Biochemist: Which surface of the target does this binder cover? The target is a FabA/FabZ beta-hydroxyacyl-(acyl-carrier-protein) dehydratase from Hallella multisaccharivorax, paired with a 94-residue minibinder.

Target sequence: MMNILKNLLYKIDSNEASHDNTIFHIALIKDSWIYRAHFPGNPVTPGVCIVQTALELLEQIINCELEITEVKDIRFLHILSPVACPKVDFVFTTIINTGGDISTMVNVMKNNTTFAQLSFTARNIPNKEAK

Starting binder: MIKINGFIINPYEEEDGDEKSYIIEIIYEDYIFEFETEDEELFKELIEIVISYLKKEKFSDSKEFRSKFLNPRGPFHPLSVANTGVSFRMRRIR

Modelled complex:
């Protein structure tokens, strides 16, 4: 499992699964160099980091390395600041495995605010590299 | 319409009632990739980033392009510029 952002941008506080949902309770690391770079004095979670975090959490659910192969729809709805909102939930409402293609819908939210909505398909990266 | 290395980049505006949105279509082989925003300044910035990215990067086929484009590594990727008020989607041409 390759974790580029875990423990750099976010930590997993806990997770829970029900019949319909898998939810990750995430703590954002406001002192990350990413937030210092984006943006000095005004930390904002980059949209690409929201997507990468969702992918890393999905890798944890599926227990394999994944890459995104298709994007049905990605919407960035509200600014996710680690200062204003240090804790955020990644709610996986569907996870469907069809022949190794993992399709999912993810709401990135806290309380009544939805920061992003992600709908994408990912596939297992074979961890076979001679070098 | 802008043509770069086999990519067709088609930025345009749409109106739906009194809503105005700005669309950047990227067409490559049998896929369409689309950014949409209501922010005109972000639209202009995204066009520049898309053009720069597609001029700079090399891809052997559409599978390699999709893999690298949808799994960005580095700060000067169009998805790195996509932020609040942007949506992104892709579809296959059949």
């Amino acid at each position: 499992m390759m974790n580029i952002l875990k423990n750099l941008l976010y930590k997993i506080d806990s997770n829970e699964a029900s019949h319909d949902n898998t939810i990750f309770h995430i703590a954002l690391i406001k002192d990350s160099w990413i937030y210092r770079a984006h943006f000095p004095g005004n930390p904002v979670t980059p949209g690409v980091c929201i997507v990468q975090t969702a992918l890393e959490l999905l890798e944890q659910i599926i227990n394999c390395e994944l890459e995104i192969t298709e994007v049905k729809d990605i919407r960035f709805l509200h600014i996710l600041s680690p200062v204003a909102c240090p804790k955020v939930d990644f709610v996986f409402t569907t996870i469907i495995n069809t022949g190794g293609d993992i399709s999912t819908m993810v709401n990135v939210m806290k309380n009544n605010t939805t920061f992003a909505q992600l709908s994408f398909t990912a596939r297992n990266i074979p961890n076979k590299e001679a070098k | 319409m802008i043509k770069i290395n086999g990519f067709i980049i088609n930025p345009y505006e749409e109106e739906d009632g009194d809503e105005k949105s700005y669309i950047i279509e990227i067409i490559y082989e049998d896929y369409i990739f689309e950014f949409e925003t209501e922010d005109e300044e972000l639209f202009k910035e995204l066009i520049e980033i898309v053009i720069s990215y597609l001029k700079k990067e090399k891809f052997s086929d559409s599978k390699e392009f999709r893999s690298k484009f949808l799994n960005p590594r580095g700060p000067f990727h169009p998805l790195s510029v996509a932020n609040t008020g942007v949506s992104f989607r892709m579809r296959r041409i059949r």

Structural biologist: It covers a target strand running from E67 to F76, the loop after it, and a helix around V48. The binder's fifth strand pairs with that strand, while its second helix and the following loop lie alongside. All structures and effects on binding here are a prediction model's presumably reasonable guesses, not measurements.

Biochemist: What does N71G do? The binder's loop asparagine touches target E67 and I68 and hydrogen-bonds to the I68 backbone.

Structural biologist: It is expected to reduce affinity sharply. The binder can no longer be placed reliably, probably because glycine gives up that hydrogen bond and loosens the loop.

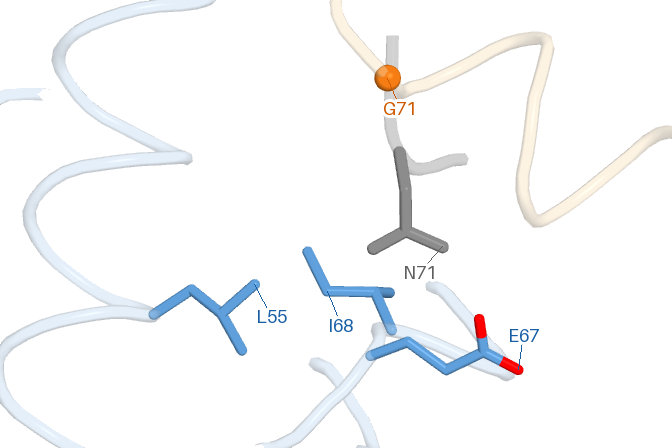
N71G overlaid on the parent pose, with the old side chain gray, the new residue orange, and target L55, E67 and I68 blue. Only one of the repeated predictions is pictured each time, with dashes for its possible hydrogen bonds; the text counts only contacts that most of the models share.

Biochemist: And N71S with S87E and F88M? On the binder's strand, S87 meets target R75, while F88 touches target V71 and pairs with the I74 backbone.

Structural biologist: This variant is predicted to bind far more weakly, with no dependable placement. Losing N71 again may be enough, though the other mutations could contribute.

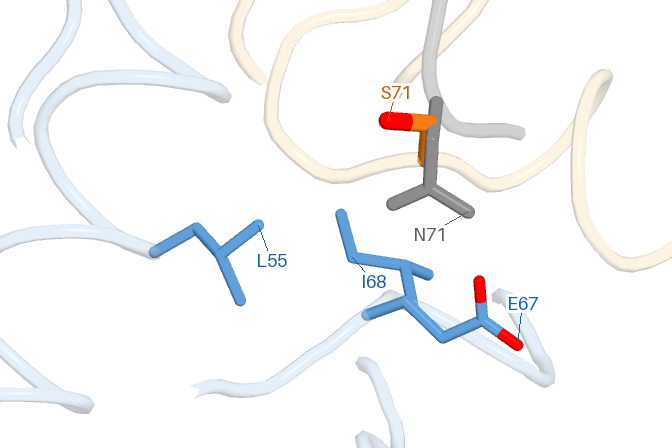
N71S overlaid on the parent pose, near target L55, E67 and I68.

Biochemist: What about R89H? That strand arginine forms a salt bridge with target D73 but lies near the positive R75.

Structural biologist: Affinity is expected to fall. Histidine only grazes target V71, K72 and D73, and binder S87 loses touch with target R75. The salt bridge seems to outweigh the nearby repulsion.

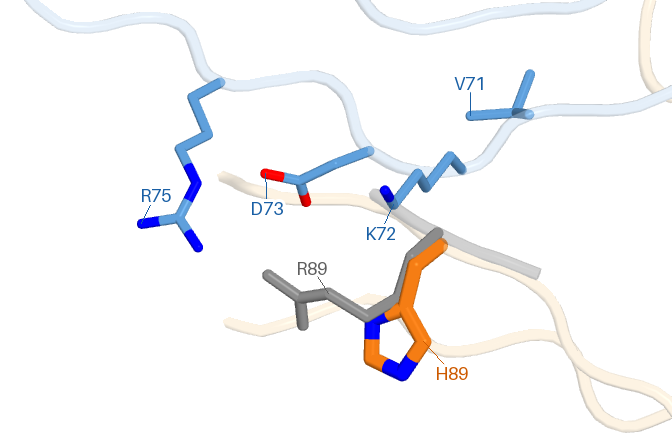
R89H with target V71, K72, D73 and R75.

Biochemist: How does T84A fare? The loop threonine rests against target H78 and I79, hydrogen-bonding to the I79 backbone.

Structural biologist: It is predicted to bind more tightly and becomes the parent sequence. Alanine keeps both neighbors without the hydrogen bond. A smaller side chain may fit more easily, but the contacts alone don't explain the gain.

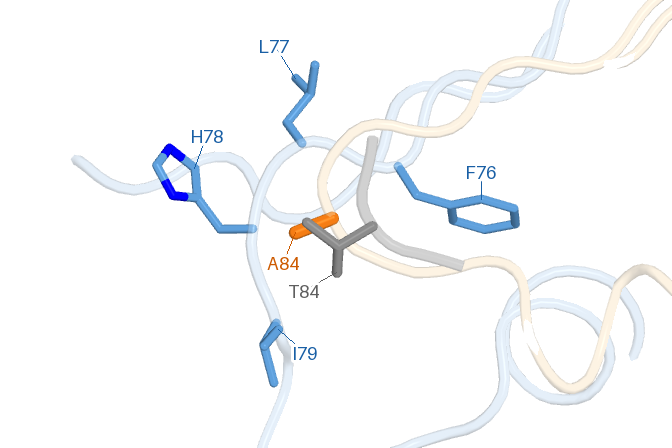
T84A beside target F76, L77, H78 and I79.

Biochemist: And L79M, where the binder's loop leucine meets target V48 through both side chain and backbone?

Structural biologist: Predicted affinity hardly changes, so leucine stays. Methionine touches target V48 and I74 but lacks the backbone hydrogen bond, perhaps an even trade.

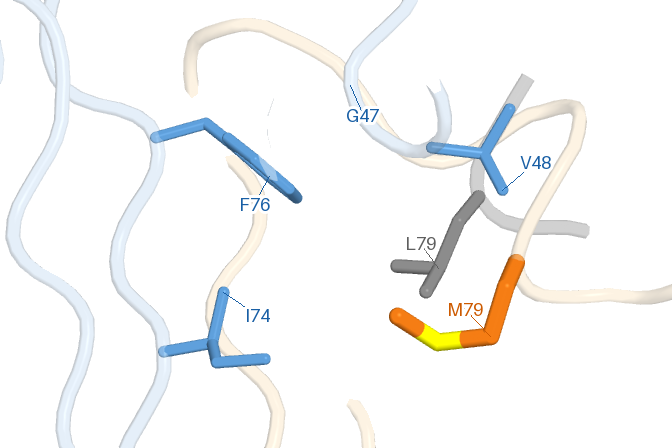
L79M with target G47, V48, I74 and F76.

Biochemist: What of P75K with N83H in that loop? P75 has no lasting target contact, and N83 brushes target V44 and F76.

Structural biologist: Binding is predicted to be similar, and neither is kept. K75 finds no partner, while H83 settles against target V44 and I79. Gains and losses elsewhere appear to cancel.

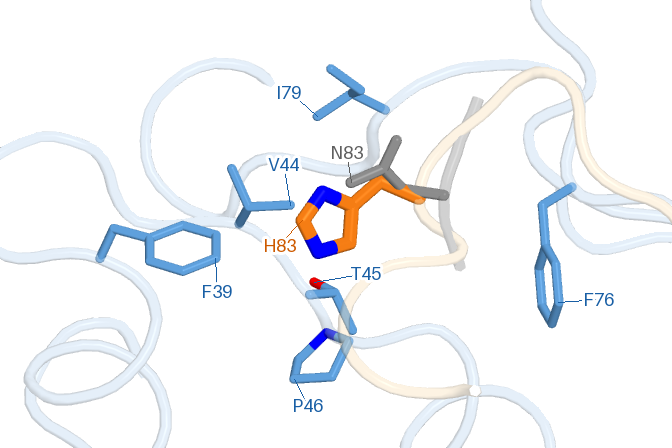
N83H among target residues including V44, F76 and I79.

Biochemist: Suppose A84I, beside target H78 and I79, comes with R89L, at the bridge to target D73.

Structural biologist: The pair is expected to reduce affinity greatly, and no trustworthy complex emerges. Leucine cannot form the salt bridge, and isoleucine may crowd the target loop; either could be responsible.

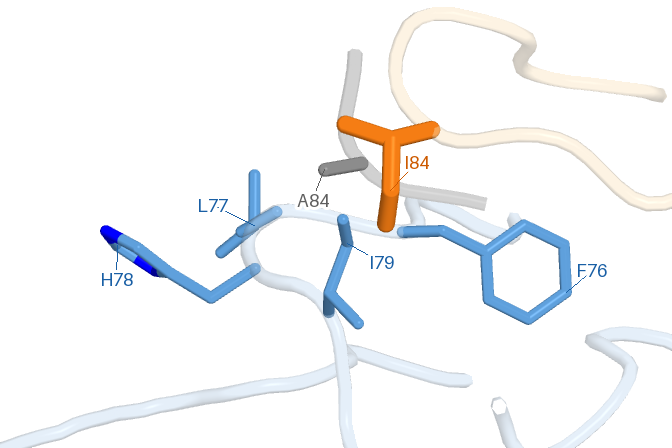
A84I beside target F76, L77, H78 and I79.

Biochemist: What about L70R with L79A? The binder's helical L70 lies against target I68 and T69, and its L79 against target V48.

Structural biologist: Much weaker binding is predicted, with the binder's position uncertain. Putting a charge at one hydrophobic contact while trimming another plausibly undermines the packing.

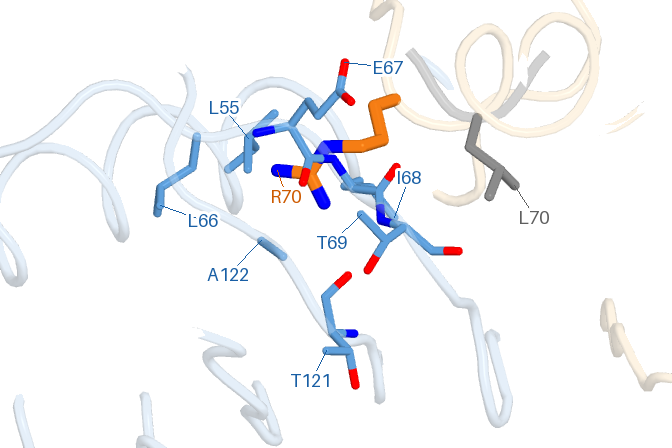
L70R overlaid on the parent pose, near target residues including E67, I68 and T69.

Biochemist: And L70I, A82G and R89E? Besides that leucine and the bridging arginine, this changes a loop alanine that touches target F76 and bonds to the G47 backbone.

Structural biologist: This variant is predicted to bind far more weakly and has no reliable placement. Glutamate would probably repel target D73, although the branched isoleucine or flexible glycine may also hurt.

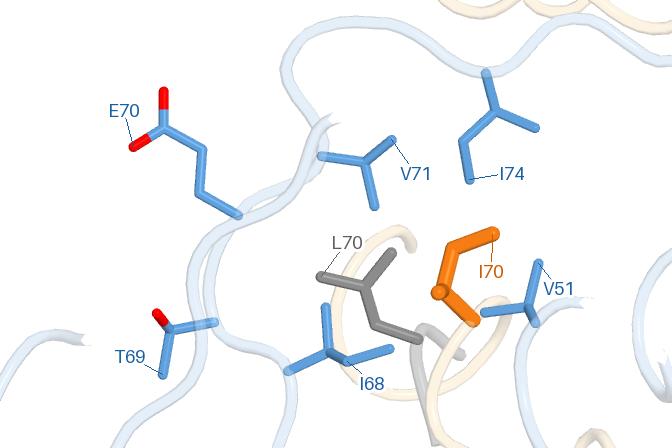
L70I with target residues including I68, T69 and E70.

Biochemist: What happens with K63R, F69L and S80A? The first two, on the binder's second helix, make no persistent contact; loop residue S80 skims target P46 and V48.

Structural biologist: Together they are expected to enhance affinity, and all enter the parent sequence. R63 forms a salt bridge with target E67, while L69 and A80 touch the target only lightly. Binder Y31 gains a hydrogen bond to the target T69 backbone, and binder P72 reaches target L5 and Q52, though some contacts with target E67 and T69 go. The new bridge is a plausible cause, but no variant isolates it.

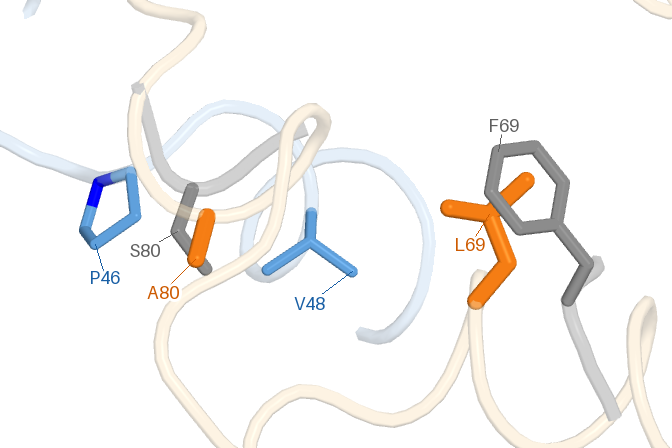
S80A and F69L with target P46 and V48.

Biochemist: And S67R with R73L? Binder S67, on that helix, now lacks a steady partner, and loop residue R73 contacts target I4.

Structural biologist: The variant is predicted to bind more tightly, so both carry forward. L73 nestles against target I4 and W33, a hydrophobic patch that should suit leucine. R67 lies against target E67, albeit near the positive K128. Binder R66 also gains a salt bridge to that glutamate, and binder P72 meets target C49. Either mutation could supply the benefit.

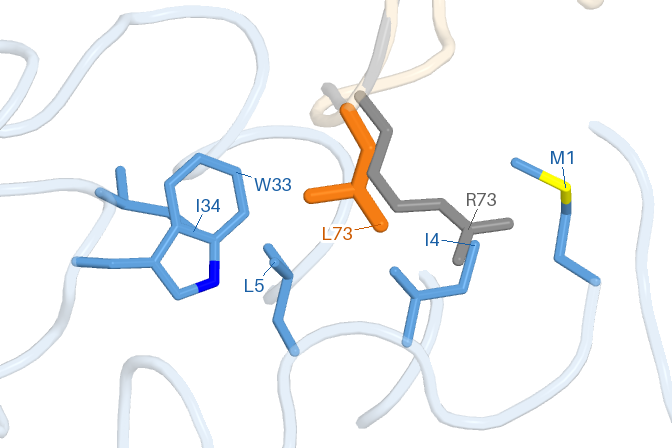
R73L with target M1, I4, L5, W33 and I34.

Biochemist: How do P75K and N83H behave here, alongside Y28F? Binder Y28 and P75 have no stable contacts, and N83 lightly touches target residues around V44 and F76.

Structural biologist: Expected affinity is about level, and the parent sequence stands. F28 and K75 remain unengaged. H83 meets target F39, V44 and P46, again without evident benefit.

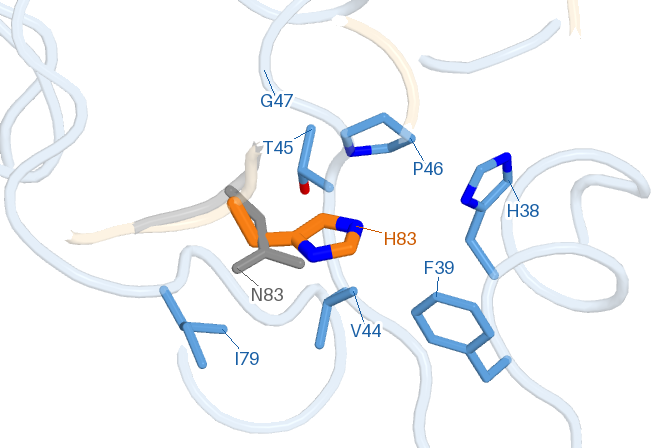
N83H with target residues including F39, V44 and P46.

Biochemist: What about R66S, L70F and A84P? R66 bridges to target E67, L70 touches target I68, and A84 meets target H78 and I79.

Structural biologist: They are expected to reduce affinity. S66 loses the bridge, F70 adds target V51, and P84 keeps alanine's neighbors. Binder L79 loses its packing against target V48, and binder A82 its bond to target G47. The missing charge or a proline-distorted loop could explain it.

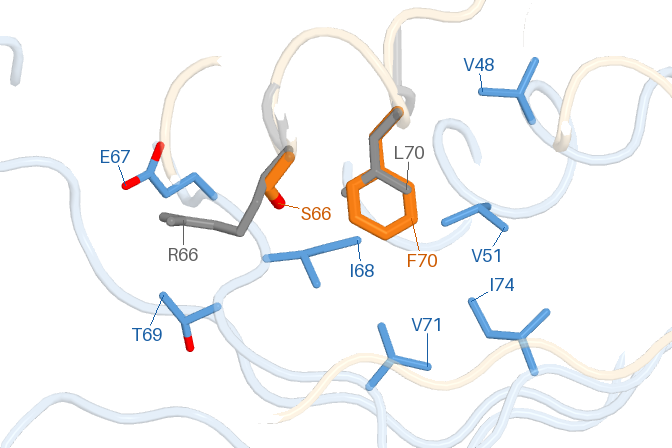
L70F and R66S with target residues including V51, E67 and I68.

Biochemist: And L70F alone, replacing the leucine against target I68?

Structural biologist: Predicted binding is essentially unchanged, so leucine remains. The ring touches target V51 and I68, and binder F88 gains side-chain contact with target I74. That tolerance suggests the preceding loss involves R66S, A84P or both.

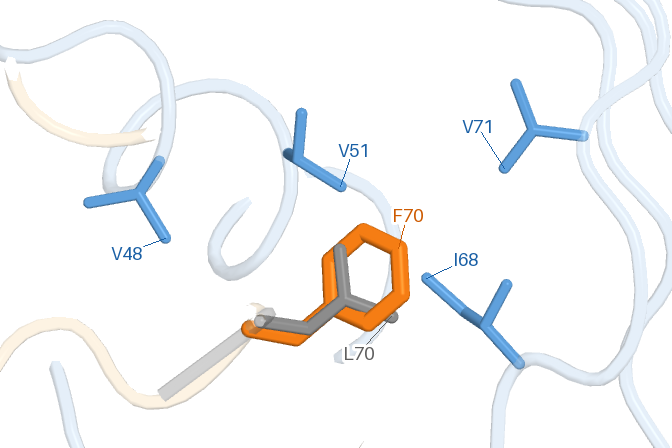
L70F with target V48, V51, I68 and V71.

Biochemist: What does I27T do, on the binder's third strand with no regular target contact?

Structural biologist: It is expected to leave affinity much the same and is not adopted. Threonine likewise stays clear of the target, which probably explains it.

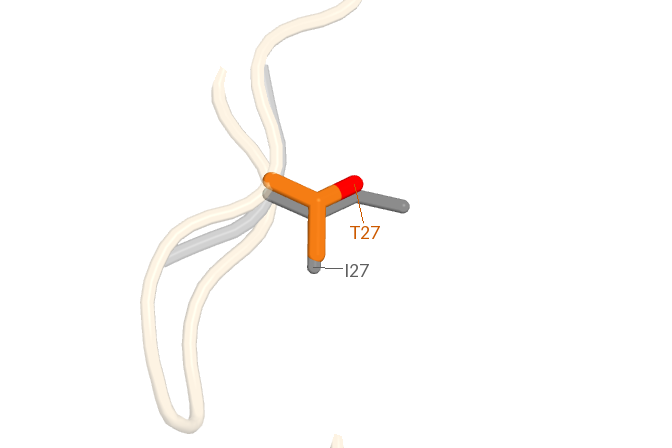
I27T, with no target residue near enough to draw.

Biochemist: How about L69P? This leucine on the binder's second helix just grazes target V48.

Structural biologist: A large drop in affinity is predicted. Proline still grazes V48, but binder Y31, P72 and L73 lose contacts with target T69, Q52 and I4, respectively. Lacking a backbone amide hydrogen, proline probably disrupts the helix and shifts its surroundings.

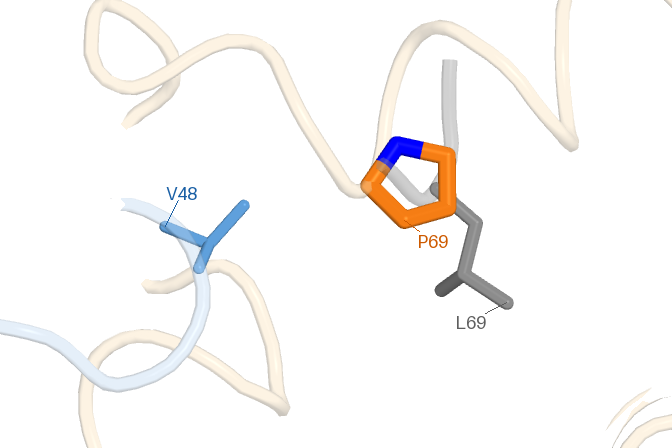
L69P beside target V48.

Biochemist: And V50I, in the binder's first helix, where valine has no steady target partner?

Structural biologist: It is predicted to bind about as tightly, so valine stays. Isoleucine also misses the target, and the helix presumably accommodates the extra carbon.

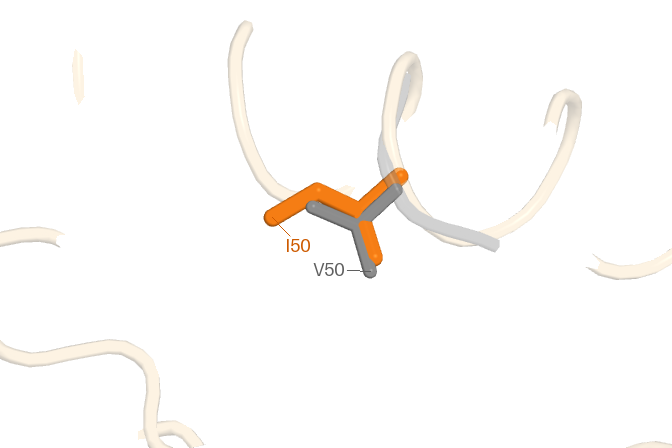
V50I, with no target residue close enough to show.

Biochemist: Which design comes out best overall?

Structural biologist: The one carrying K63R, S67R, F69L, R73L, S80A and T84A. It is predicted to bind far more tightly than the start, with a confidently modelled interface.

Final binder: MIKINGFIINPYEEEDGDEKSYIIEIIYEDYIFEFETEDEELFKELIEIVISYLKKEKFSDSREFRRKLLNPLGPFHPLAVANAGVSFRMRRIR

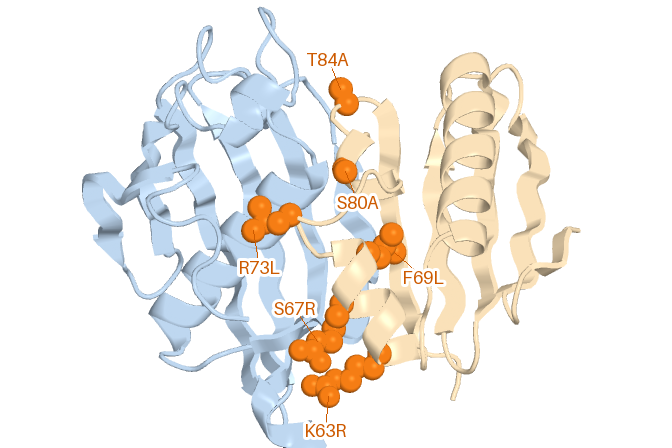
The final complex, with the target pale blue, the binder pale orange, and side chains changed from the start as orange spheres.

Biochemist: So what does this target want from a binder?

Structural biologist: The predictions favor a strand whose G85, V86, F88 and M90 pair with the backbone of target F76, I74 and V71, with binder R89 bridging to target D73. They favor helix arginines around target E67 and hydrophobic side chains at binder positions 70, 73 and 79, facing target I68, W33 and V48, though much of that evidence comes from combined mutations. In the binder's loop, asparagine is preferred at 71 and a small alanine at 84.

They disfavor removing the arginine opposite target D73, putting glycine at binder position 71, or breaking the second helix with proline. Extra contacts alone, as with phenylalanine at binder position 70, need not improve predicted affinity.